# Mutating a minibinder against anti-silencing function protein 1

The starting design was a 64-residue minibinder with no reliably modeled position on its target, the histone chaperone anti-silencing function protein 1. All structures here were computed rather than measured, so every effect on binding is a prediction.

Target sequence: MSVVSLLGVNILNNPAKFGDSYQFEITFECLEALKSDLEWKLTYVGSATSSEHDQDLDTLLVGPIPVGVNKFIFEADPPDTSKIPDAEILGVTVILLTCSYDNREFVRVGYYVNNEYDSDELNADPPPKPIFEKVRRNILAEKPRVTRFAIKWLVLGA

Starting binder: QYFEFDVELSPEFRRQLDELGEPDAELAEEMLRQARRRGRRVTERFLEQILEAFEKMERLEEER

Backbone model:
Amino acid sequence: MSVVSLLGVNILNNPAKFGDSYQFEITFECLEALKSDLEWKLTYVGSATSSEHDQDLDTLLVGPIPVGVNKFIFEADPPDTSKIPDAEILGVTVILLTCSYDNREFVRVGYYVNNEYDSDELNADPPPKPIFEKVRRNILAEKPRVTRFAIKWLVLGA
Amino acid sequence: QYFEFDVELSPEFRRQLDELGEPDAELAEEMLRQARRRGRRVTERFLEQILEAFEKMERLEEER
Repeated sequence: MSVVSLLGVNILNNPAKFGDSYQFEITFECLEALKSDLEWKLTYVGSATSSEHDQDLDTLLVGPIPVGVNKFIFEADPPDTSKIPDAEILGVTVILLTCSYDNREFVRVGYYVNNEYDSDELNADPPPKPIFEKVRRNILAEKPRVTRFAIKWLVLGA
Repeated sequence: QYFEFDVELSPEFRRQLDELGEPDAELAEEMLRQARRRGRRVTERFLEQILEAFEKMERLEEER
């Protein structure tokens, strides 16, 4: 039984420019008063084989959490392009939204992201150096990959 | 018949896409449809990026 359950994620600025902040409207339910805050985190996934190349884009502590349905906007920074090879900027990648309680992750939401120019001409013949201002970010928001984990909850009424 | 491809695809990548399970094949089709709407050529490299993204997602799902 999870005290906090993710009910939905609405991505407010999608599609967007590659360099725009993310704006995730997160809806969750809290069944009991909690002792600690929730930690929401966005991660850019850099490698299929290890977390060594992941970028922690942003983290937000939310609390104290009222009992009931809660909604807030997580505004998160875009990835640091200086840490991404030019050849990897365009195309398909993954971002990961997670929530933790007391350093225990209880939910993660993976999204595929397609980055491409908004111009047919540039997409057909892209320059070797990406023109970041013309790269359009499209998160596949309708196909989230949601995983939930059972954790220990530290409730006030216990 | 999971999805349509441009004639640019090599037989090797065509086989890899045909071997996808239904959820991944359906998602790959959606990515290809979106790319076509945006003028992106469906190339072997683009398909390789899709497959790599599936592997990234699998890593995230396996441990933790």

Each round mutated the baseline, meaning the best design up to that point.

## Round 1: R38->S and E55->R

R38->S shortened a side chain in the binder's second helix, and E55->R reversed a charge in its third. Without a settled pose, neither original residue had assignable contacts.

Once both mutations were introduced, the design was predicted to bind far more tightly, and it became the baseline. S38 hydrogen-bonded to target E116 and, through its backbone, to target N123, while R55 only grazed target A48. Serine may have fitted where arginine was too bulky, but neither mutation was tested alone.

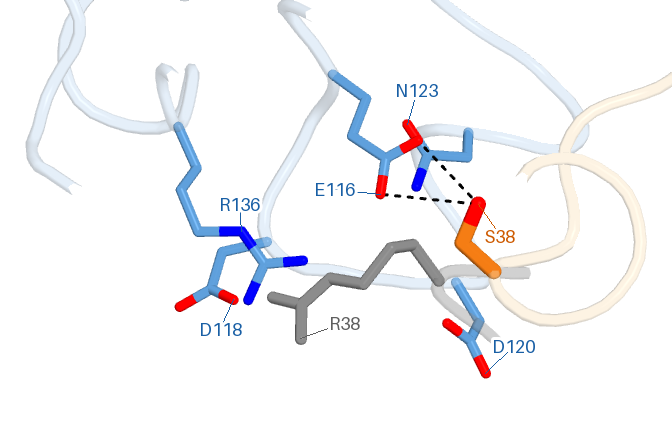
R38->S near target E116, D120 and N123, with the old side chain gray, the new one orange and target residues blue. In every panel, a dashed line is a polar contact in that particular model; the text follows the consensus of the predictions, so the two can differ.

## Round 2: L27->R and R64->F

Binder L27, in the second helix, packed on target Y112, while the terminal R64 brushed target F149.

Bearing L27->R and R64->F, the binder was predicted to bind less strongly, and both were dropped. F64 lay against target E105, R108 and F149. R27 kept Y112 and reached target L140, K143 and P144, but sat near the positive target R145. Repulsion there may have outweighed the added contacts, although the pairing left the cause uncertain.

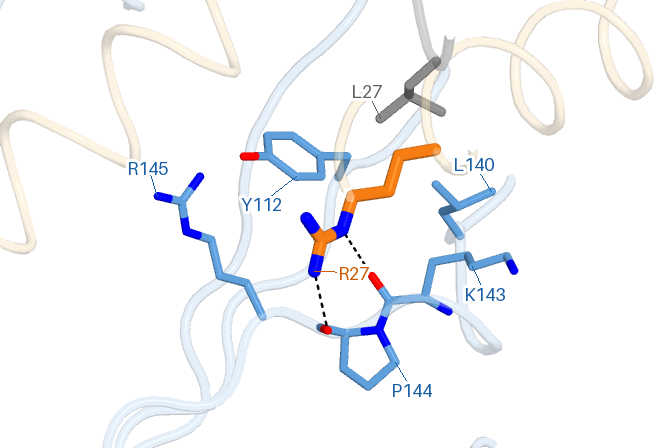
L27->R with target Y112, L140, K143, P144 and R145.

## Round 3: E52->D and R64->V

Binder E52, in the third helix, scarcely met target A48, and R64 had a similarly faint contact with target F149.

The E52->D, R64->V variant was predicted to bind less avidly than the baseline and was discarded. D52 remained marginal, and V64 packed on F149. These contacts did not explain the decline, though aspartate's poorer helix propensity may have contributed.

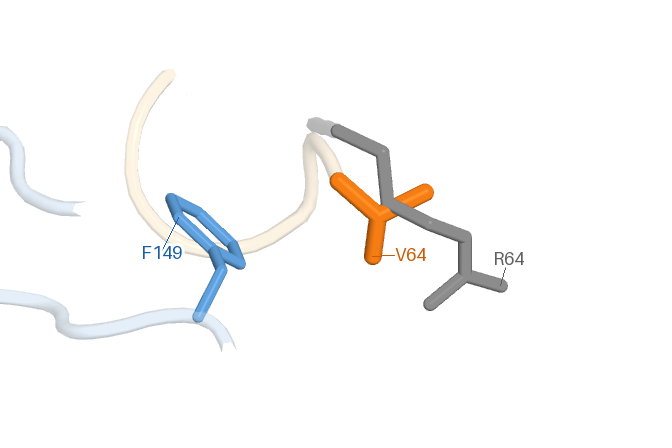
R64->V beside target F149.

## Round 4: R59->Q

From the third helix, binder R59 formed a salt bridge with target D54, hydrogen-bonded to the backbone of target S47 and S50, and packed along target A48 to S50.

The computed verdict on R59->Q was reduced binding, so arginine stayed. Q59 made no lasting contact, and binder K56 lost its hold on target S47, T93 and V94. Glutamine apparently lacked the reach and charge to engage this loop.

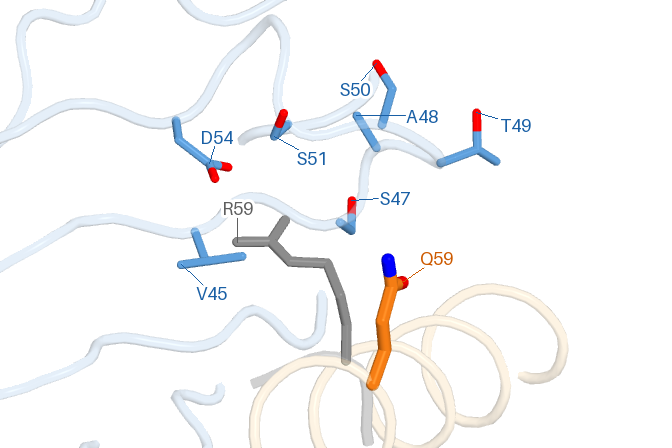
R59->Q beside target S47 to S51 and D54.

## Round 5: A53->E

Binder A53, in the third helix, rested on the target's strand residues V92 and Y112.

Once A53->E was introduced, the design became a far weaker binder in the prediction and was rejected. It no longer had a dependable pose. Glutamate probably forced both bulk and charge into a close hydrophobic contact suited to a methyl group.

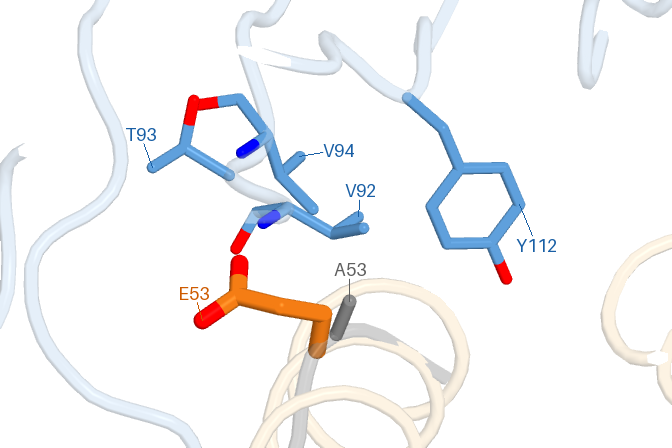
A53->E with target V92, T93, V94 and Y112.

## Round 6: K56->G and R59->H

Binder K56, also in the third helix, packed on target V45, S47, A48 and V94 and hydrogen-bonded to target T93 and the V45 backbone. R59 held the neighboring target loop and D54.

Bearing K56->G and R59->H, the binder was expected to bind much less strongly, and the baseline stood. The model could not place it with confidence. Glycine removed a side chain and tends to destabilize helices, while histidine is shorter than arginine and mostly neutral, so either could have contributed.

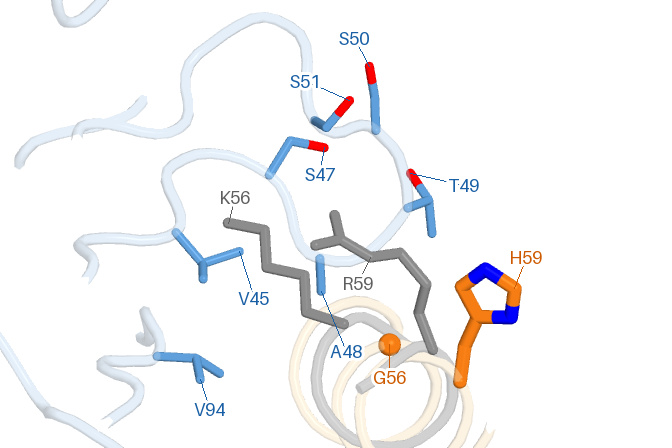
K56->G and R59->H with target V45, S47 to S51 and V94.

## Round 7: F54->M and E61->Q

In the third helix, binder F54 packed on target Y112, and E61 formed a salt bridge with target R145.

The F54->M, E61->Q variant was predicted to bind less avidly than the baseline and was set aside. M54 kept Y112. Q61 traded the salt bridge for packing on target R108 and R145 and hydrogen bonds to target T147 and the R145 backbone. Binder K56 again lost target S47, T93 and V94. That loss, or the missing aromatic ring at 54, may have offset the gains.

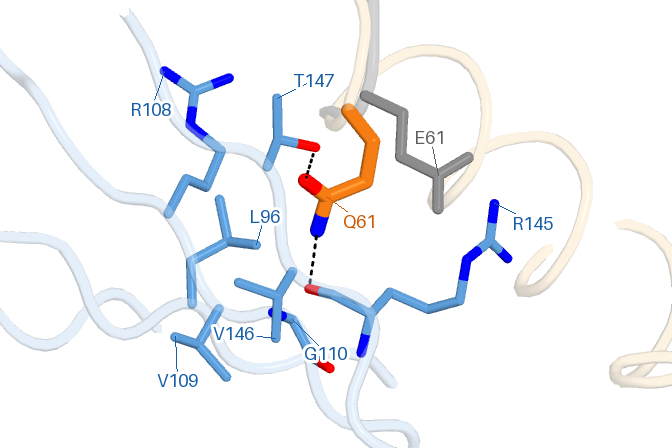
E61->Q among target L96, R108 to G110 and R145 to T147.

## Round 8: R40->K

Binder R40, in the loop between the second and third helices, lightly touched target L90, G91, N114 to E116 and N123.

The predicted verdict on R40->K was reduced binding, and it was not kept. K40 skimmed only target G91, E116 and N123. Preserving the charge was evidently insufficient, but such faint contacts offered no firm explanation.

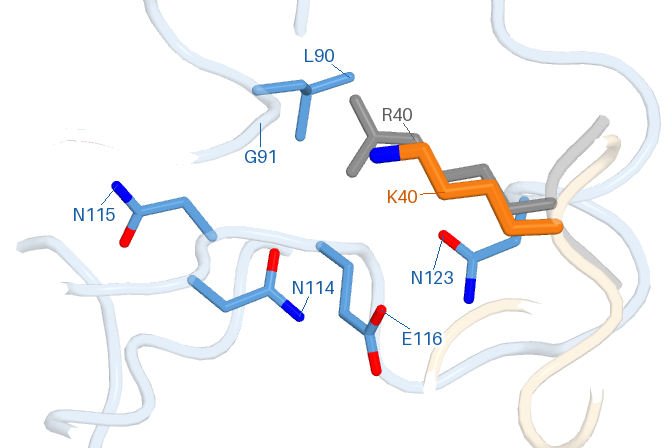
R40->K near target L90, G91, N114 to E116 and N123.

## Round 9: G39->A

Binder G39, in the same loop, made a backbone-to-backbone hydrogen bond with target A124.

Once G39->A was introduced, the modeled binding became weaker, so glycine remained. A39 kept the bond and added packing on target D120, while binder R59 lost target T49. The turn may have needed a backbone conformation that glycine adopts more easily than alanine.

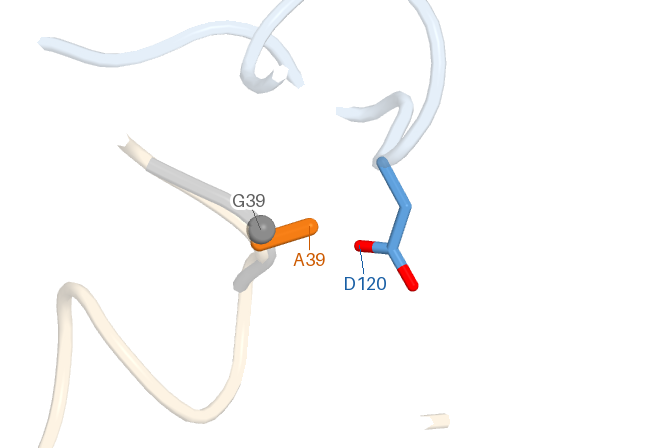
G39->A next to target D120.

## Round 10: R40->Y

This mutation put an aromatic ring in place of binder R40 and its loose contacts around target G91, E116 and N123.

Bearing R40->Y, the binder was predicted to bind less strongly and was not retained. Y40 packed on target N123, and binder R41 and F46 gained target A124 and G91, respectively. The added packing left the decline unexplained.

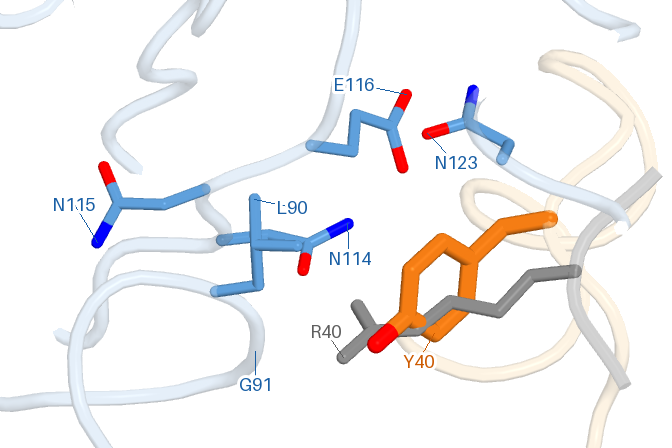
R40->Y near target L90, G91, N114 to E116 and N123.

## Round 11: L27->V

Binder L27, which packed on target Y112, was shortened to another hydrophobic residue.

The L27->V variant was predicted to bind more avidly than the baseline, and replaced it. V27 packed on both Y112 and target L140. Binder E26 gained a salt bridge with target K143, binder Q34 hydrogen-bonded to target N114, and binder M31 shifted from Y112 to N114. The smaller side chain plausibly let the second helix settle better, without the charge that arginine had brought.

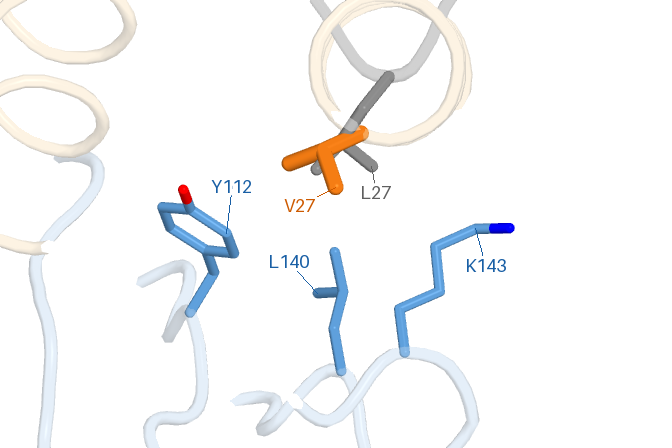
L27->V with target Y112, L140 and K143.

## Round 12: Q49->H

Binder Q49, in the third helix, hydrogen-bonded to the backbone of target L90.

The computed verdict on Q49->H was essentially unchanged binding, and glutamine was retained. H49 made the same bond, suggesting that another donor could serve equally well.

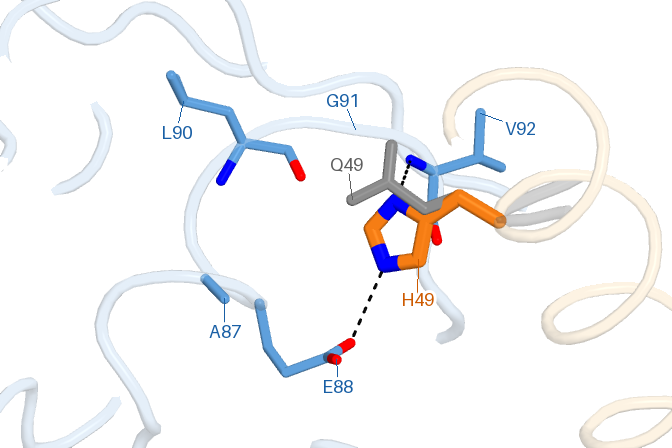
Q49->H near target A87, E88 and L90 to V92.

## Round 13: M31->L, R40->V and E61->F

In the baseline, binder M31 packed from the second helix on target V92, N114 and L140. Binder R40 now hydrogen-bonded to the backbone of target N115, and E61 paired with target R145.

Once M31->L, R40->V and E61->F were introduced, the design was predicted to bind more tightly, and all were carried forward. L31 kept methionine's partners, and V40 packed on target E116 and N123. F61 spread across target L96, R108 to G110 and R145 to T147. Covering this strand surface with a ring may have repaid the loss of salt bridges from binder E61 and D24 to R145, but no mutation's share was isolated.

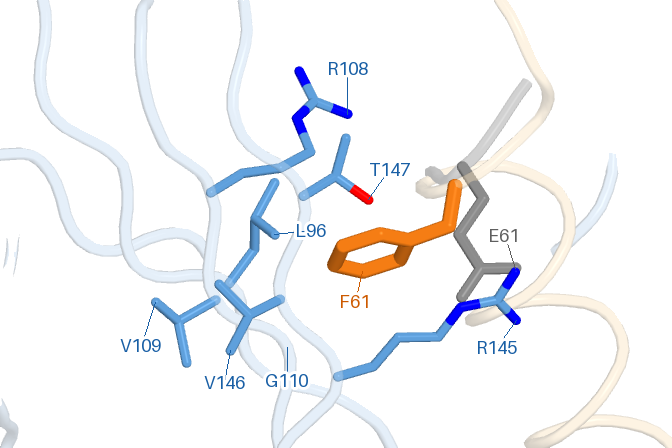
E61->F among target L96, R108 to G110 and R145 to T147.

## Round 14: E26->D, E58->Q and L60->H

Binder E26, in the second helix, and E58, in the third, formed salt bridges with target K143 and R145, respectively. Binder L60 packed on target V45 and L96, with its backbone hydrogen-bonded to target R108.

Bearing E26->D, E58->Q and L60->H, the binder was expected to bind with about the same strength, so the baseline stayed. D26 kept its bridge and H60 kept leucine's contacts, whereas Q58 had no persistent partner. The bridge from 58 was either dispensable or offset by other changes.

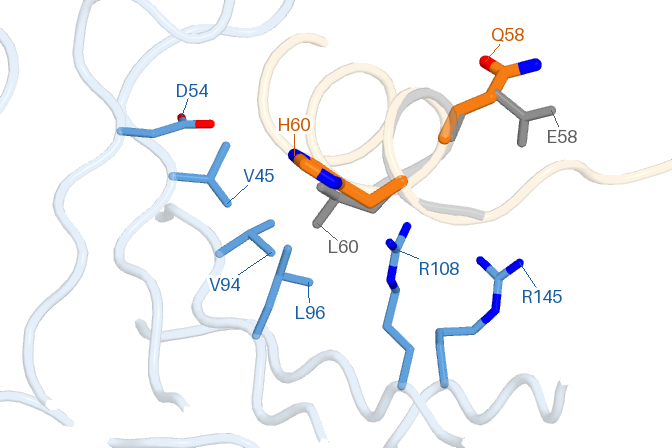
L60->H and E58->Q with target V45, L96, R108 and R145.

## Round 15: E26->D, E30->G and Q49->E

Binder E26 paired with target K143, E30 packed from the same helix on target L140, and Q49 bonded to the backbone of target L90.

The E26->D, E30->G, Q49->E variant was expected to bind less avidly than the baseline and was dropped. D26 again kept its bridge, but G30 hardly reached L140. E49 packed on target G91 and V92 without the hydrogen bond, and binder S38 lost its bond to target E116. A helix loosened by glycine or a missing donor at 49 could have accounted for the decline.

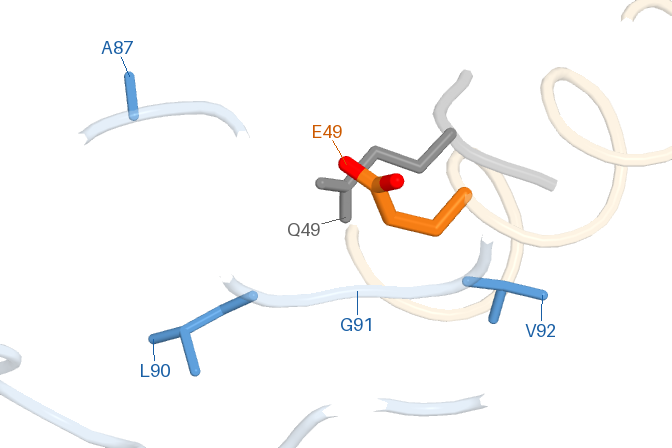
Q49->E near target A87 and L90 to V92.

## Round 16: Q49->K

This mutation placed a positive charge where binder Q49 met the backbone of target L90.

The predicted verdict on Q49->K was little change in binding, and it was not adopted. K49 bonded to the backbones of both L90 and target A87. Binder R45 gained a salt bridge with target E88, but binder E52 came close to that same acid, so attraction and repulsion may have canceled.

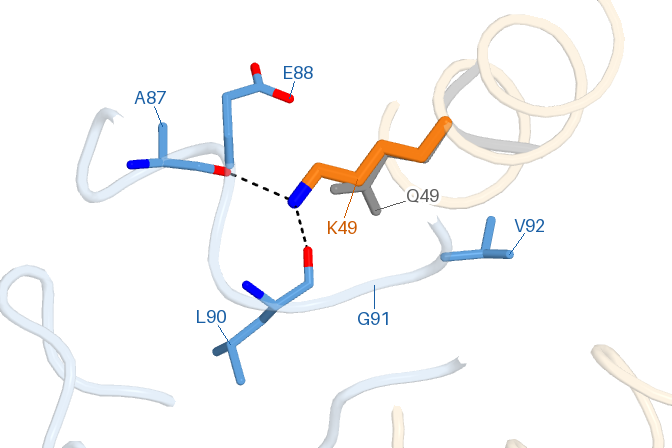
Q49->K near target A87, E88 and L90 to V92.

## Round 17: Q34->M and Q49->K

Binder Q34, in the second helix, hydrogen-bonded to target N114 and N138, and Q49 to the backbone of target L90.

Once Q34->M and Q49->K were introduced, the design was predicted to be neither appreciably tighter nor weaker, leaving the baseline in place. K49 behaved as before, and M34 packed on both asparagines. Binder E26 and E30 lost target K143 and L140, respectively. Since Q49->K alone had changed little, packing at 34 seemed an adequate substitute for hydrogen bonding.

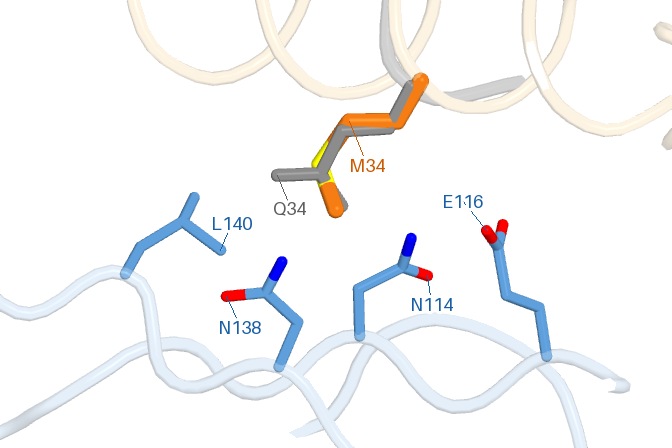
Q34->M with target N114, E116, N138 and L140.

## Round 18: R55->Y

Binder R55, in the third helix, made only glancing contact with target A48.

Bearing R55->Y, the binder was predicted to bind about as strongly as before, and arginine stayed. Y55 was just as peripheral, which probably explained the indifference.

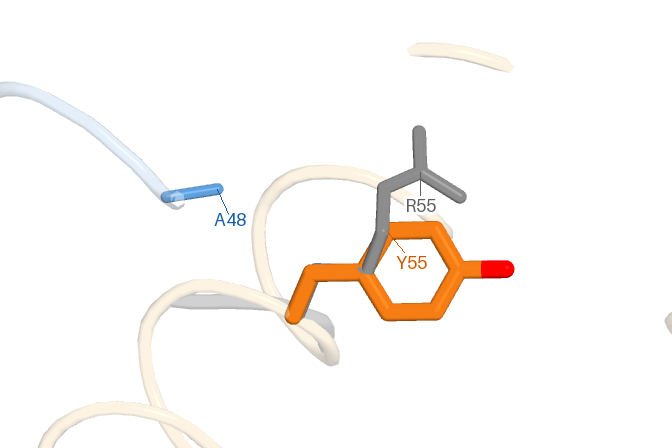
R55->Y beside target A48.

## What the predictions favored

The best design came from round 13 and carried L27->V, M31->L, R38->S, R40->V, E55->R and E61->F. It had a confidently modeled interface and was predicted to bind far better than the start.

Final binder: QYFEFDVELSPEFRRQLDELGEPDAEVAEELLRQARRSGVRVTERFLEQILEAFRKMERLFEER

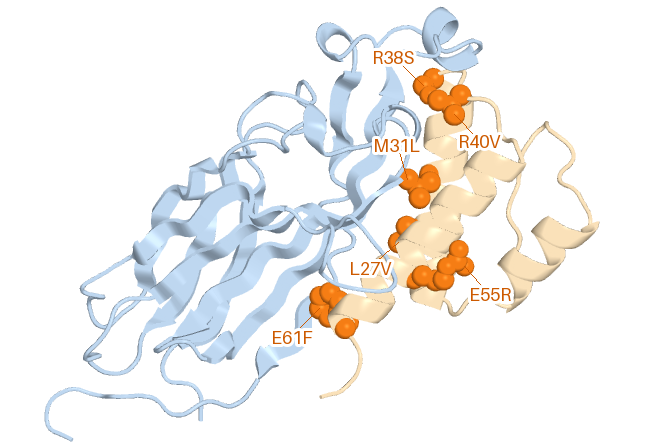
The final complex, with the target pale blue, the binder pale orange and side chains that differ from the start as orange spheres.

The predictions favored hydrophobic side chains against the target's strands. Binder A53 supplied a small one at target V92 and Y112, while binder F54 and M57 also covered Y112. A compact valine suited binder position 27, and a phenylalanine at 61, gained alongside other mutations, lay between target L96, R108 and R145.

Long, positive side chains were favored at binder 56 and 59, along the target loop around S47 and, for R59, at target D54. Near target E116, N123 and A124, the best model used binder S38, G39 and V40. Binder position 49 accepted each hydrogen-bond donor tried, and 34 and 55 tolerated quite different chemistry.

The clearest changes to avoid were glutamate at binder 53, glutamine at 59, alanine at 39, and lysine or tyrosine at 40. Combined mutations also argued, less directly, against glycine in the contacting helices, arginine at 27 near target R145, and hydrophobic replacements at 64 that added contacts without a predicted gain in binding.